# Nanobody design against a 4-carboxymuconolactone decarboxylase

A helical phenylalanine, with glutamates, a methionine and tryptophans nearby, marks this site on 4-carboxymuconolactone decarboxylase from Hyphomicrobiales. All structures and binding outcomes below are computed, not measured.

Target sequence: MRRLIGENNYRERSEHVRSFGAELQEVAEQFVFEEVWMREGLDWRSRSLLCLGALTARGMWRPLRLHLHGAFNNGLTETEIREAIIHLAVYCGFPNASEANHVVEQVLAERRRPEPDAKE

Starting nanobody: EVQLQASGGGLVQAGGSLRLSCAASGSDFPIRIMAWYRQSPGKERELVAKSIRRKIHYADSVKGRFTISNDAAKNTVDLQMNSLKPEDTAVYYCNAAWLTSDDGLYTVNQVWGQGTQVTVSS

Structure prediction before any mutation:
């Protein structure tokens, strides 16, 4: 369940040690999900676009990769992502937009892993 | 990652029952929402039932007739549909949502199962 995060935090004795930050993580996850993303005034694809914009502006490429997967999972298309990054170049600068494109290429390859280079 | 497999659809007479199942696989994260949607031809997909942690919501059109539940033994989220009506005829889709994060920067993800056809004859 928390294997990606919890495993890294269970290192002293995995069967007996709960992460020191587990309670804070539970509070944060509840707030993010129930108090922000579950609000009805903005749909999830729009919320994903906001995240892509913020992360691109801040140059946070590793979180951007996860958020691009989330954006696709929330219904954004390759075309919409391309347009979003073009739009962001005006406000975040060409270098950040170019790096975001690089991250998109990585995410697209990850999502088509069985045949990323096939004659598609 | 997370894949959903919906099953249990079929043809049934009005007043009958069906049980749909949605099996989740590949999840390394706590799933926060499990939901069932349906779509009739020419209409938009509509919510039927959703489970958010301990809260359950049903569309008004199915309240009292449909029940969403978790079956831990089968590792599924099920939709029990009783007192079926011809108006319930649709393709039913299950949907799941979970959180991912890096450095505390969370995003919500969702995934859809393939639909399963439910046909209710009069």
């Amino acid at each position: 369940m928390r294997r990606l995060i919890g495993e890294n935090n269970y290192r002293e004795r995995s069967e007996h040690v709960r992460s020191f930050g587990a309670e804070l993580q539970e509070v944060a996850e509840q707030f993010v999900f129930e108090e922000v993303w579950m609000r009805e005034g903005l749909d999830w694809r729009s919320r994903s676009l906001l995240c892509l914009g913020a992360l691109t502006a801040r140059g946070m490429w590793r979180p951007l990769r996860l958020h691009l997967h989330g954006a696709f999972n929330n219904g954004l298309t390759e075309t919409e992502i391309r347009e979003a990054i073009i739009h962001l170049a005006v406000y975040c600068g060409f270098p950040n937009a170019s790096e975001a494109n690089h991250v998109v290429e990585q995410v697209l390859a990850e999502r088509r892993r069985p045949e990323p280079d096939a004659k598609e | 990652e997370v894949q959903l497999q919906a099953s249990g659809g079929g043809l049934v007479q009005a007043g009958g029952s069906l049980r749909l199942s949605c099996a989740a696989s590949g999840s390394d994260f706590p799933i926060r929402i499990m939901a069932w949607y349906r779509q009739s031809p020419g209409k938009e997909r509509e919510l039927v039932a959703k489970s958010i942690r301990r809260k359950i919501h049903y569309a008004d059109s199915v309240k009292g007739r449909f029940t969403i539940s978790n079956d831990a033994a089968k590792n599924t989220v099920d939709l029990q549909m009783n007192s079926l009506k011809p108006e319930d005829t649709a393709v039913y889709y299950c949907n799941a949502a979970w959180l991912t994060s890096d450095d505390g920067l969370y995003t919500v993800n969702q995934v859809w199962g393939q639909g399963t056809q439910v046909t209710v004859s009069s």

Numbering runs sequentially along each chain, without an antibody scheme. Initially, the binder's Arg32, Ile33, Leu99 and Val108 gather around that phenylalanine, target Phe33, while CDR3 also reaches target Arg62, His67 and Asn74. Each design is compared with the parent sequence, meaning the best so far.

## 1. D28E, D102W and L105M

Together, D28E, D102W and L105M are predicted to be damaging. In the parent sequence, binder Asp28 grazes the target's N-terminus, Asp102 forms a salt bridge with target Arg62, and Leu105 rests against target Met60 and Pro63. The variant cannot be placed reliably, so its contacts are unknown. Losing the acid at 102 may contribute, but no change is isolated and none is kept.

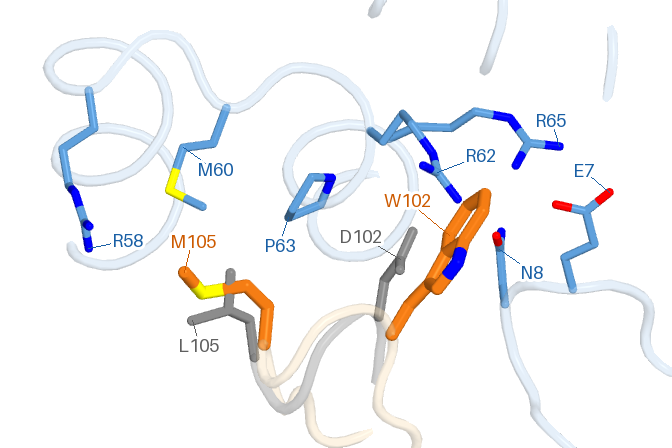
L105M and D102W near target Met60, Arg62 and Pro63, with old side chains in gray, new ones in orange and target residues in blue. In every panel, a dashed line is a polar contact in that particular model; a bond that most other predictions lack is treated as absent in the text.

## 2. N109F

With N109F in CDR3, computed binding goes up. Binder Asn109 hydrogen-bonds to target Asn73 and the Gly70 backbone, whereas phenylalanine lies against Leu66, His69, Gly70 and Asn73. Glycine's lack of a side chain probably leaves room for a flat ring on this helix. The binder also shifts, bringing Thr100 to target Leu66 and giving Gln110 a backbone hydrogen bond with target Asn73. N109F is carried forward.

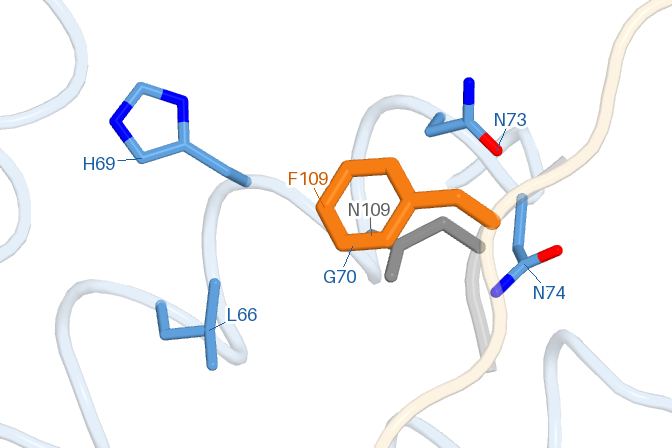
N109F beside target Leu66, His69, Gly70 and Asn73.

## 3. I33L

The modelled interface improves greatly with I33L in CDR1. Both side chains touch target Phe33 and Met38; elsewhere, binder Ala97 gains contact with Phe33 and Lys50 loses Met38. These differences hardly explain so large an effect, although leucine, branching farther from the backbone, may fit the hydrophobic patch better. Leu33 joins the parent sequence.

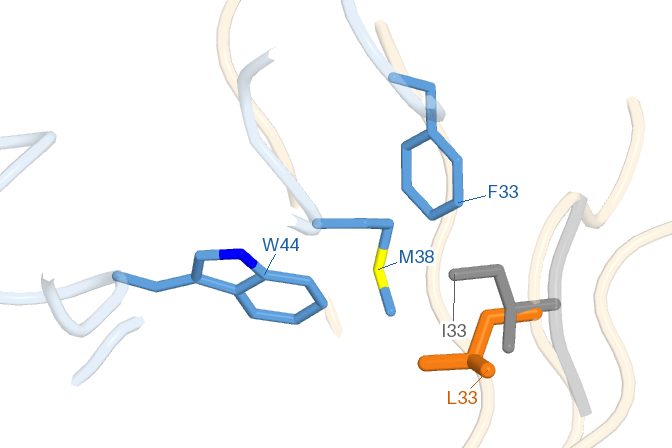
I33L with target Phe33, Met38 and Trp44.

## 4. R53N, R54G and T100A

The design combining R53N, R54G and T100A is predicted to bind more tightly. In CDR2, binder Arg53 touches target Gln30 and forms a salt bridge with Glu34, while Asn53 lies against Glu34 and hydrogen-bonds to it. Position 54 has no persistent contact in either form, and Ala100 meets target Leu66 as threonine does. Binder Arg32 and Ile52 lose packing against target Glu29 and Glu34, respectively. The contacts do not reveal the source of the gain, and all three changes are kept together.

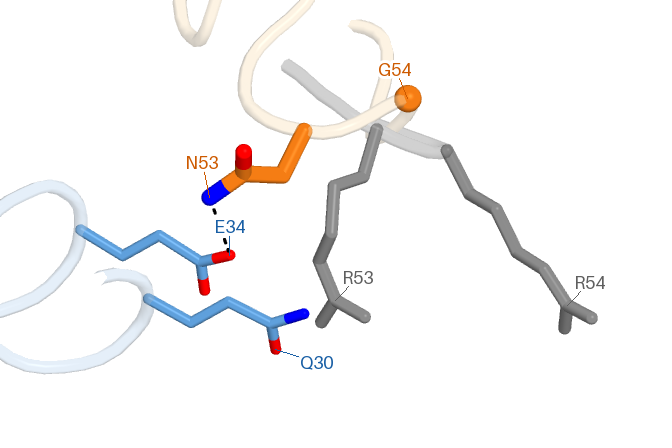
R53N and R54G with target Gln30 and Glu34.

## 5. K50I, L99F and Q110E

Computed binding goes down sharply with K50I, L99F and Q110E. Binder Lys50 only brushes target Met38 and Glu40, and isoleucine holds no lasting contact. Phe99 meets target Glu29, Val32 and Phe33, as leucine does, and Glu110 stays on target Trp44, with backbone hydrogen bonds to Asn73 and Asn74. The binder moves, however, and its Arg32 loses a salt bridge to target Glu26. Extra bulk at 99 or the more negative charge could be responsible. The set is dropped.

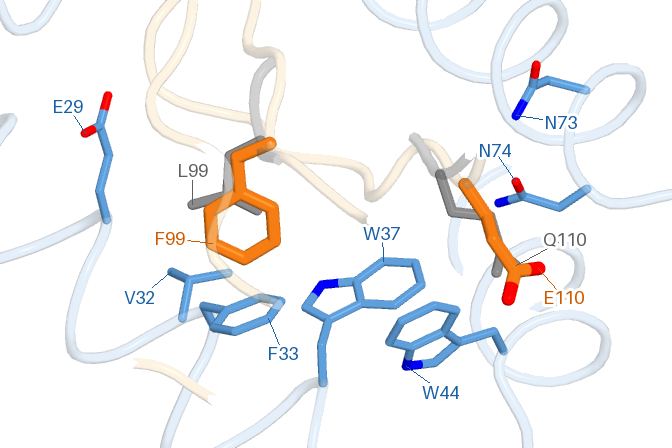
L99F and Q110E with target Glu29, Val32, Phe33, Trp44, Asn73 and Asn74.

## 6. R32Y

R32Y in CDR1 is predicted to be damaging. Binder Arg32 forms salt bridges with target Glu26 and Glu29 while leaning on Phe33. Tyrosine keeps Phe33 and both touches and hydrogen-bonds to Glu29, but cannot pair charges, which probably matters on this acidic helix. As the binder repositions, Ile52 gains packing on target Glu34, Asn53 loses it, and Leu99 leaves target Val32. Arginine stays.

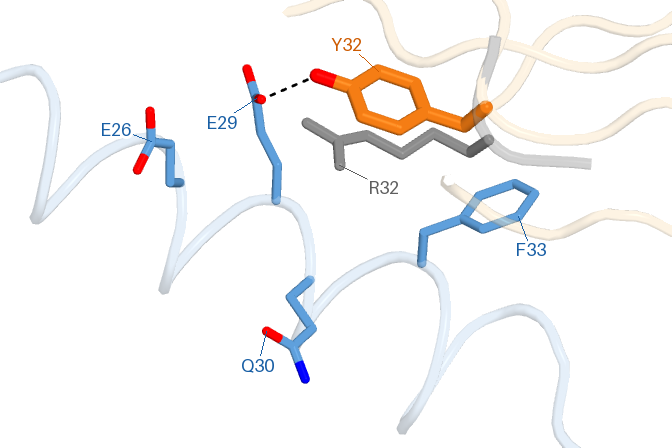
R32Y facing target Glu26, Glu29 and Phe33.

## 7. L105Y

L105Y in CDR3 is predicted to be tolerated, with no clear gain. Tyrosine preserves leucine's contacts with target Met60 and Pro63 and its backbone hydrogen bond to His67, adding contact with Leu55 and a hydrogen bond to Arg58. Binder Lys50 also gains a salt bridge to target Glu40. The position seems to have room for a ring, yet the extra contacts bring no computed benefit, and leucine remains.

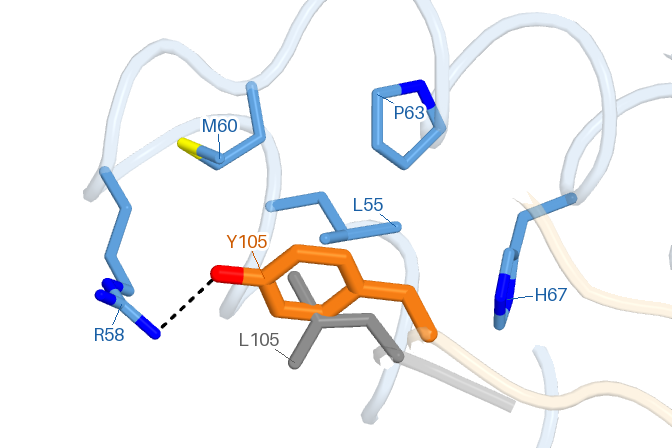
L105Y among target Leu55, Arg58, Met60, Pro63 and His67.

## 8. L99M, D102K and Y106D

With L99M, D102K and Y106D, the modelled interface deteriorates. Binder Met99 retains target Val32 and Phe33 but loses Glu29. Lys102 replaces a salt bridge with a positive charge close to target Arg62. Asp106 gives up tyrosine's packing on target Glu29 and Val32 and sets a negative charge near Glu29. Repulsion at either place is a plausible cause, though the changes cannot be separated. None is adopted.

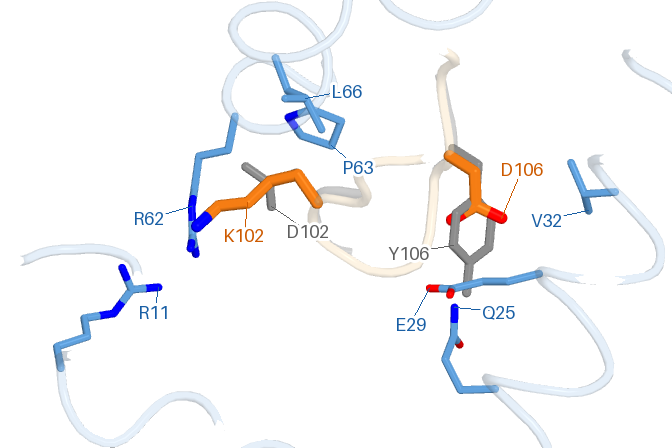
D102K and Y106D with target Glu29, Val32, Arg62, Pro63 and Leu66.

## 9. D28K

D28K in CDR1 leaves computed binding essentially unchanged. Binder Asp28 has no persistent contact in the parent sequence, and lysine only skims target Lys119 and Glu120 at the C-terminus. Charge reversal probably matters little at so peripheral a position. Aspartate is retained.

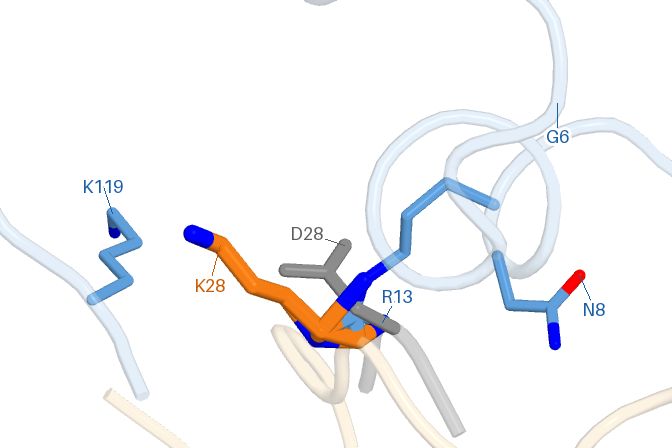
D28K with target Gly6, Asn8, Arg13 and Lys119.

## 10. I52V

The CDR2 change I52V is predicted to be tolerated but not advantageous. Valine reaches target Phe33 and Met38 just as isoleucine does, and binder Lys50 regains contact with Met38. Isoleucine's extra carbon appears dispensable, but the parent sequence stands.

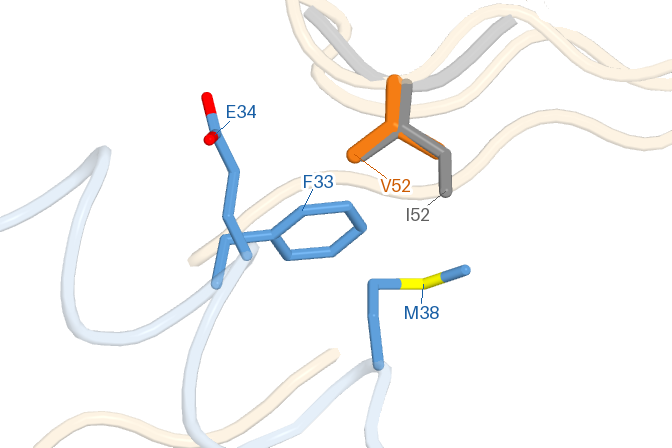
I52V beside target Phe33, Glu34 and Met38.

## 11. L99T

The L99T design is predicted to bind more weakly. Binder Leu99 spans target Glu29, Val32 and Phe33, while the shorter, more polar threonine reaches only Phe33. Binder Tyr106 picks up target Ala28, apparently too little to offset the lost hydrophobic cover. Leucine is kept.

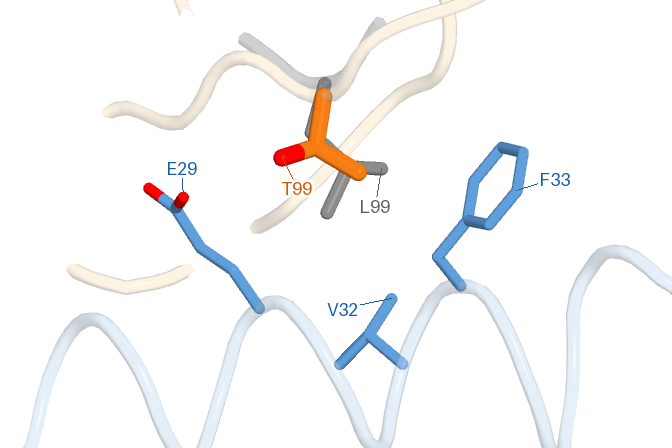
L99T against target Glu29, Val32 and Phe33.

## 12. N53D

Computed binding holds about level with N53D. Aspartate still touches target Glu34 but trades asparagine's hydrogen bond for a close approach of like charges. The binder adjusts its position, with Arg32 losing its salt bridge to target Glu26 and Lys50 gaining one to target Glu40. This rearrangement may compensate for the repulsion. Asn53 remains.

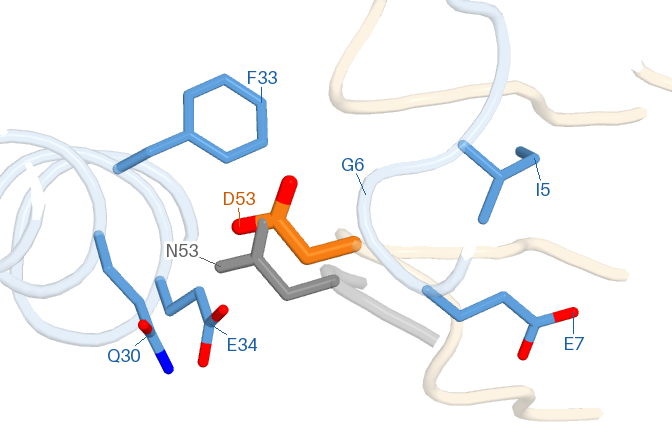
N53D near target Gln30, Phe33 and Glu34.

## 13. D102E

D102E is predicted to be tolerated, neither helping nor harming. Glutamate maintains the salt bridge to target Arg62 and the contact with Pro63, and extends to Leu66, which binder Thr107 now also touches. Either acid seems able to serve the flexible arginine. The change is not taken forward.

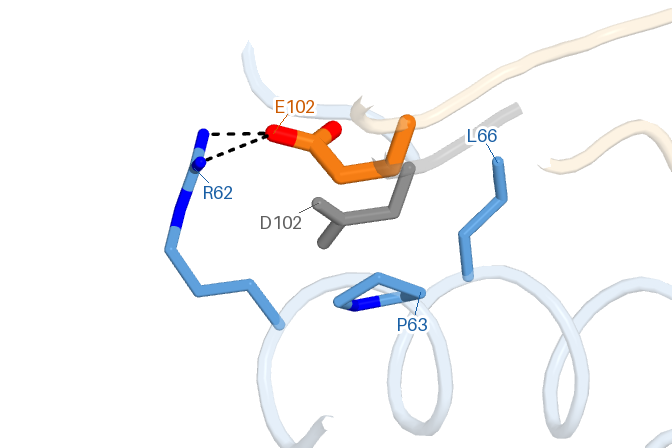
D102E with target Arg62, Pro63 and Leu66.

## 14. K55N, D102F and F109Q

The modelled interface deteriorates severely under K55N, D102F and F109Q. Binder Lys55 forms a salt bridge with target Glu34, which asparagine scarcely reaches. Phe102 rests on target Arg62 and Pro63 without aspartate's salt bridge, and binder Asp103 loses its own bridge to Arg62. Gln109 keeps target Gly70 and Asn73 but not Leu66 or His69, and binder Gln110 loses a hydrogen bond to target Asn74. These losses probably add up, in unknown shares. All three changes are discarded.

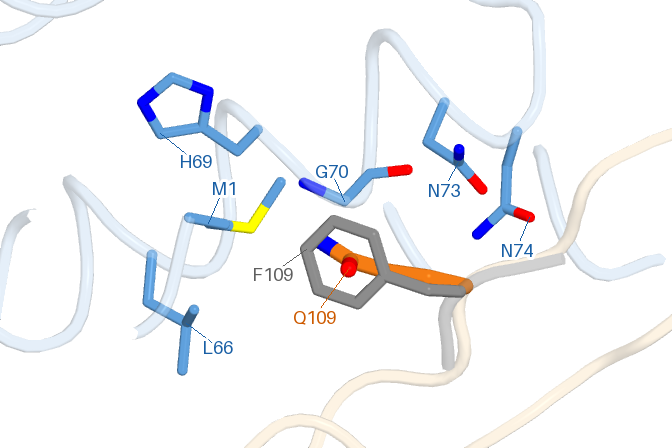
F109Q beside target Leu66, His69, Gly70 and Asn73.

## 15. Y106W

Y106W makes little difference to computed binding. Like tyrosine, tryptophan covers target Glu29 and Val32, and it adds contact with Ala28 and a hydrogen bond to Glu29. Either aromatic ring appears adequate on this helix face, and tyrosine stays in the parent sequence.

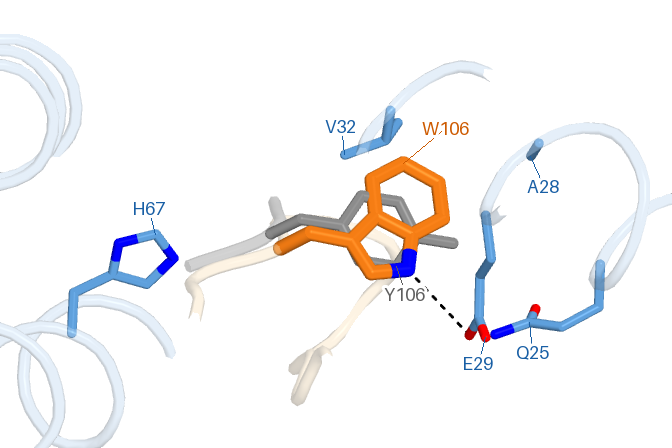
Y106W over target Ala28, Glu29 and Val32.

## 16. Y106L

With Y106L, computed binding goes down. Leucine still touches target Glu29 and Val32 and gains a backbone hydrogen bond to His67. Binder Trp98 picks up target Met1, but Leu99 loses target Val32. Since tryptophan is tolerated here, a broad ring may cover the helix and support neighbouring packing better than leucine does. The change is rejected.

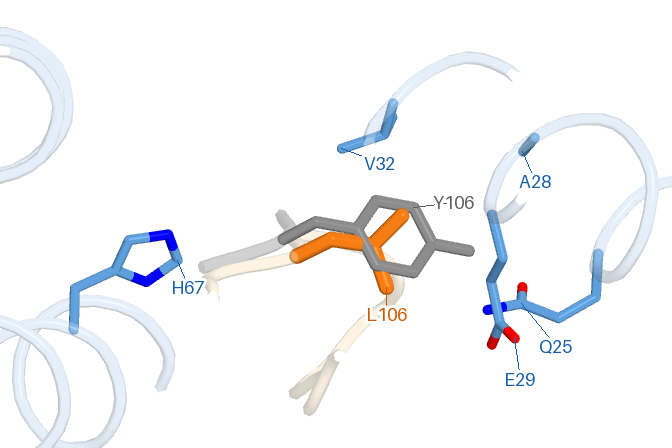
Y106L with target Ala28, Glu29, Val32 and His67.

## The final design and what the target favors

The best sequence is design 4, carrying I33L, R53N, R54G, T100A and N109F. Its interface is modelled with confidence, and it is predicted to bind much more tightly than the starting nanobody.

Final nanobody: EVQLQASGGGLVQAGGSLRLSCAASGSDFPIRLMAWYRQSPGKERELVAKSINGKIHYADSVKGRFTISNDAAKNTVDLQMNSLKPEDTAVYYCNAAWLASDDGLYTVFQVWGQGTQVTVSS

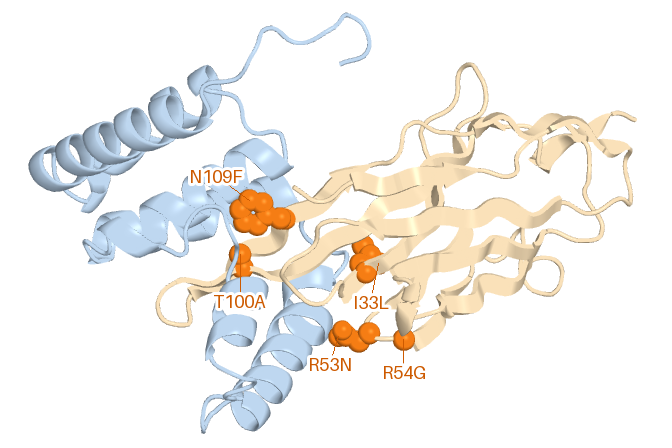
The whole final complex, with the target in pale blue, the binder in pale orange and side chains that differ from the start as orange spheres.

The predictions favor close hydrophobic packing around target Val32, Phe33 and Met38: leucine over isoleucine at binder position 33, leucine at 99, isoleucine or valine at 52, and an aromatic ring at 106. They also favor phenylalanine at 109, along the helix bearing target Leu66 and Gly70, while 105 accepts leucine or tyrosine. Binder Ala97, Val108 and Gln110 cover target Trp44, though none is varied alone.

Around this core, the models favor complementary charge, most clearly binder Arg32 against target Glu26 and Glu29. Aspartate or glutamate at 102 suits target Arg62, and Lys55 pairs with target Glu34, although these binder charges are removed only alongside other changes. Positions 28 and 53 tolerate the charge changes tested singly.

The predictions argue against tyrosine at 32, threonine at 99 and leucine at 106, and more tentatively against losing the acid at 102 or introducing one at 106. Added contacts alone, as with larger side chains at 105 and 106, need not improve computed binding.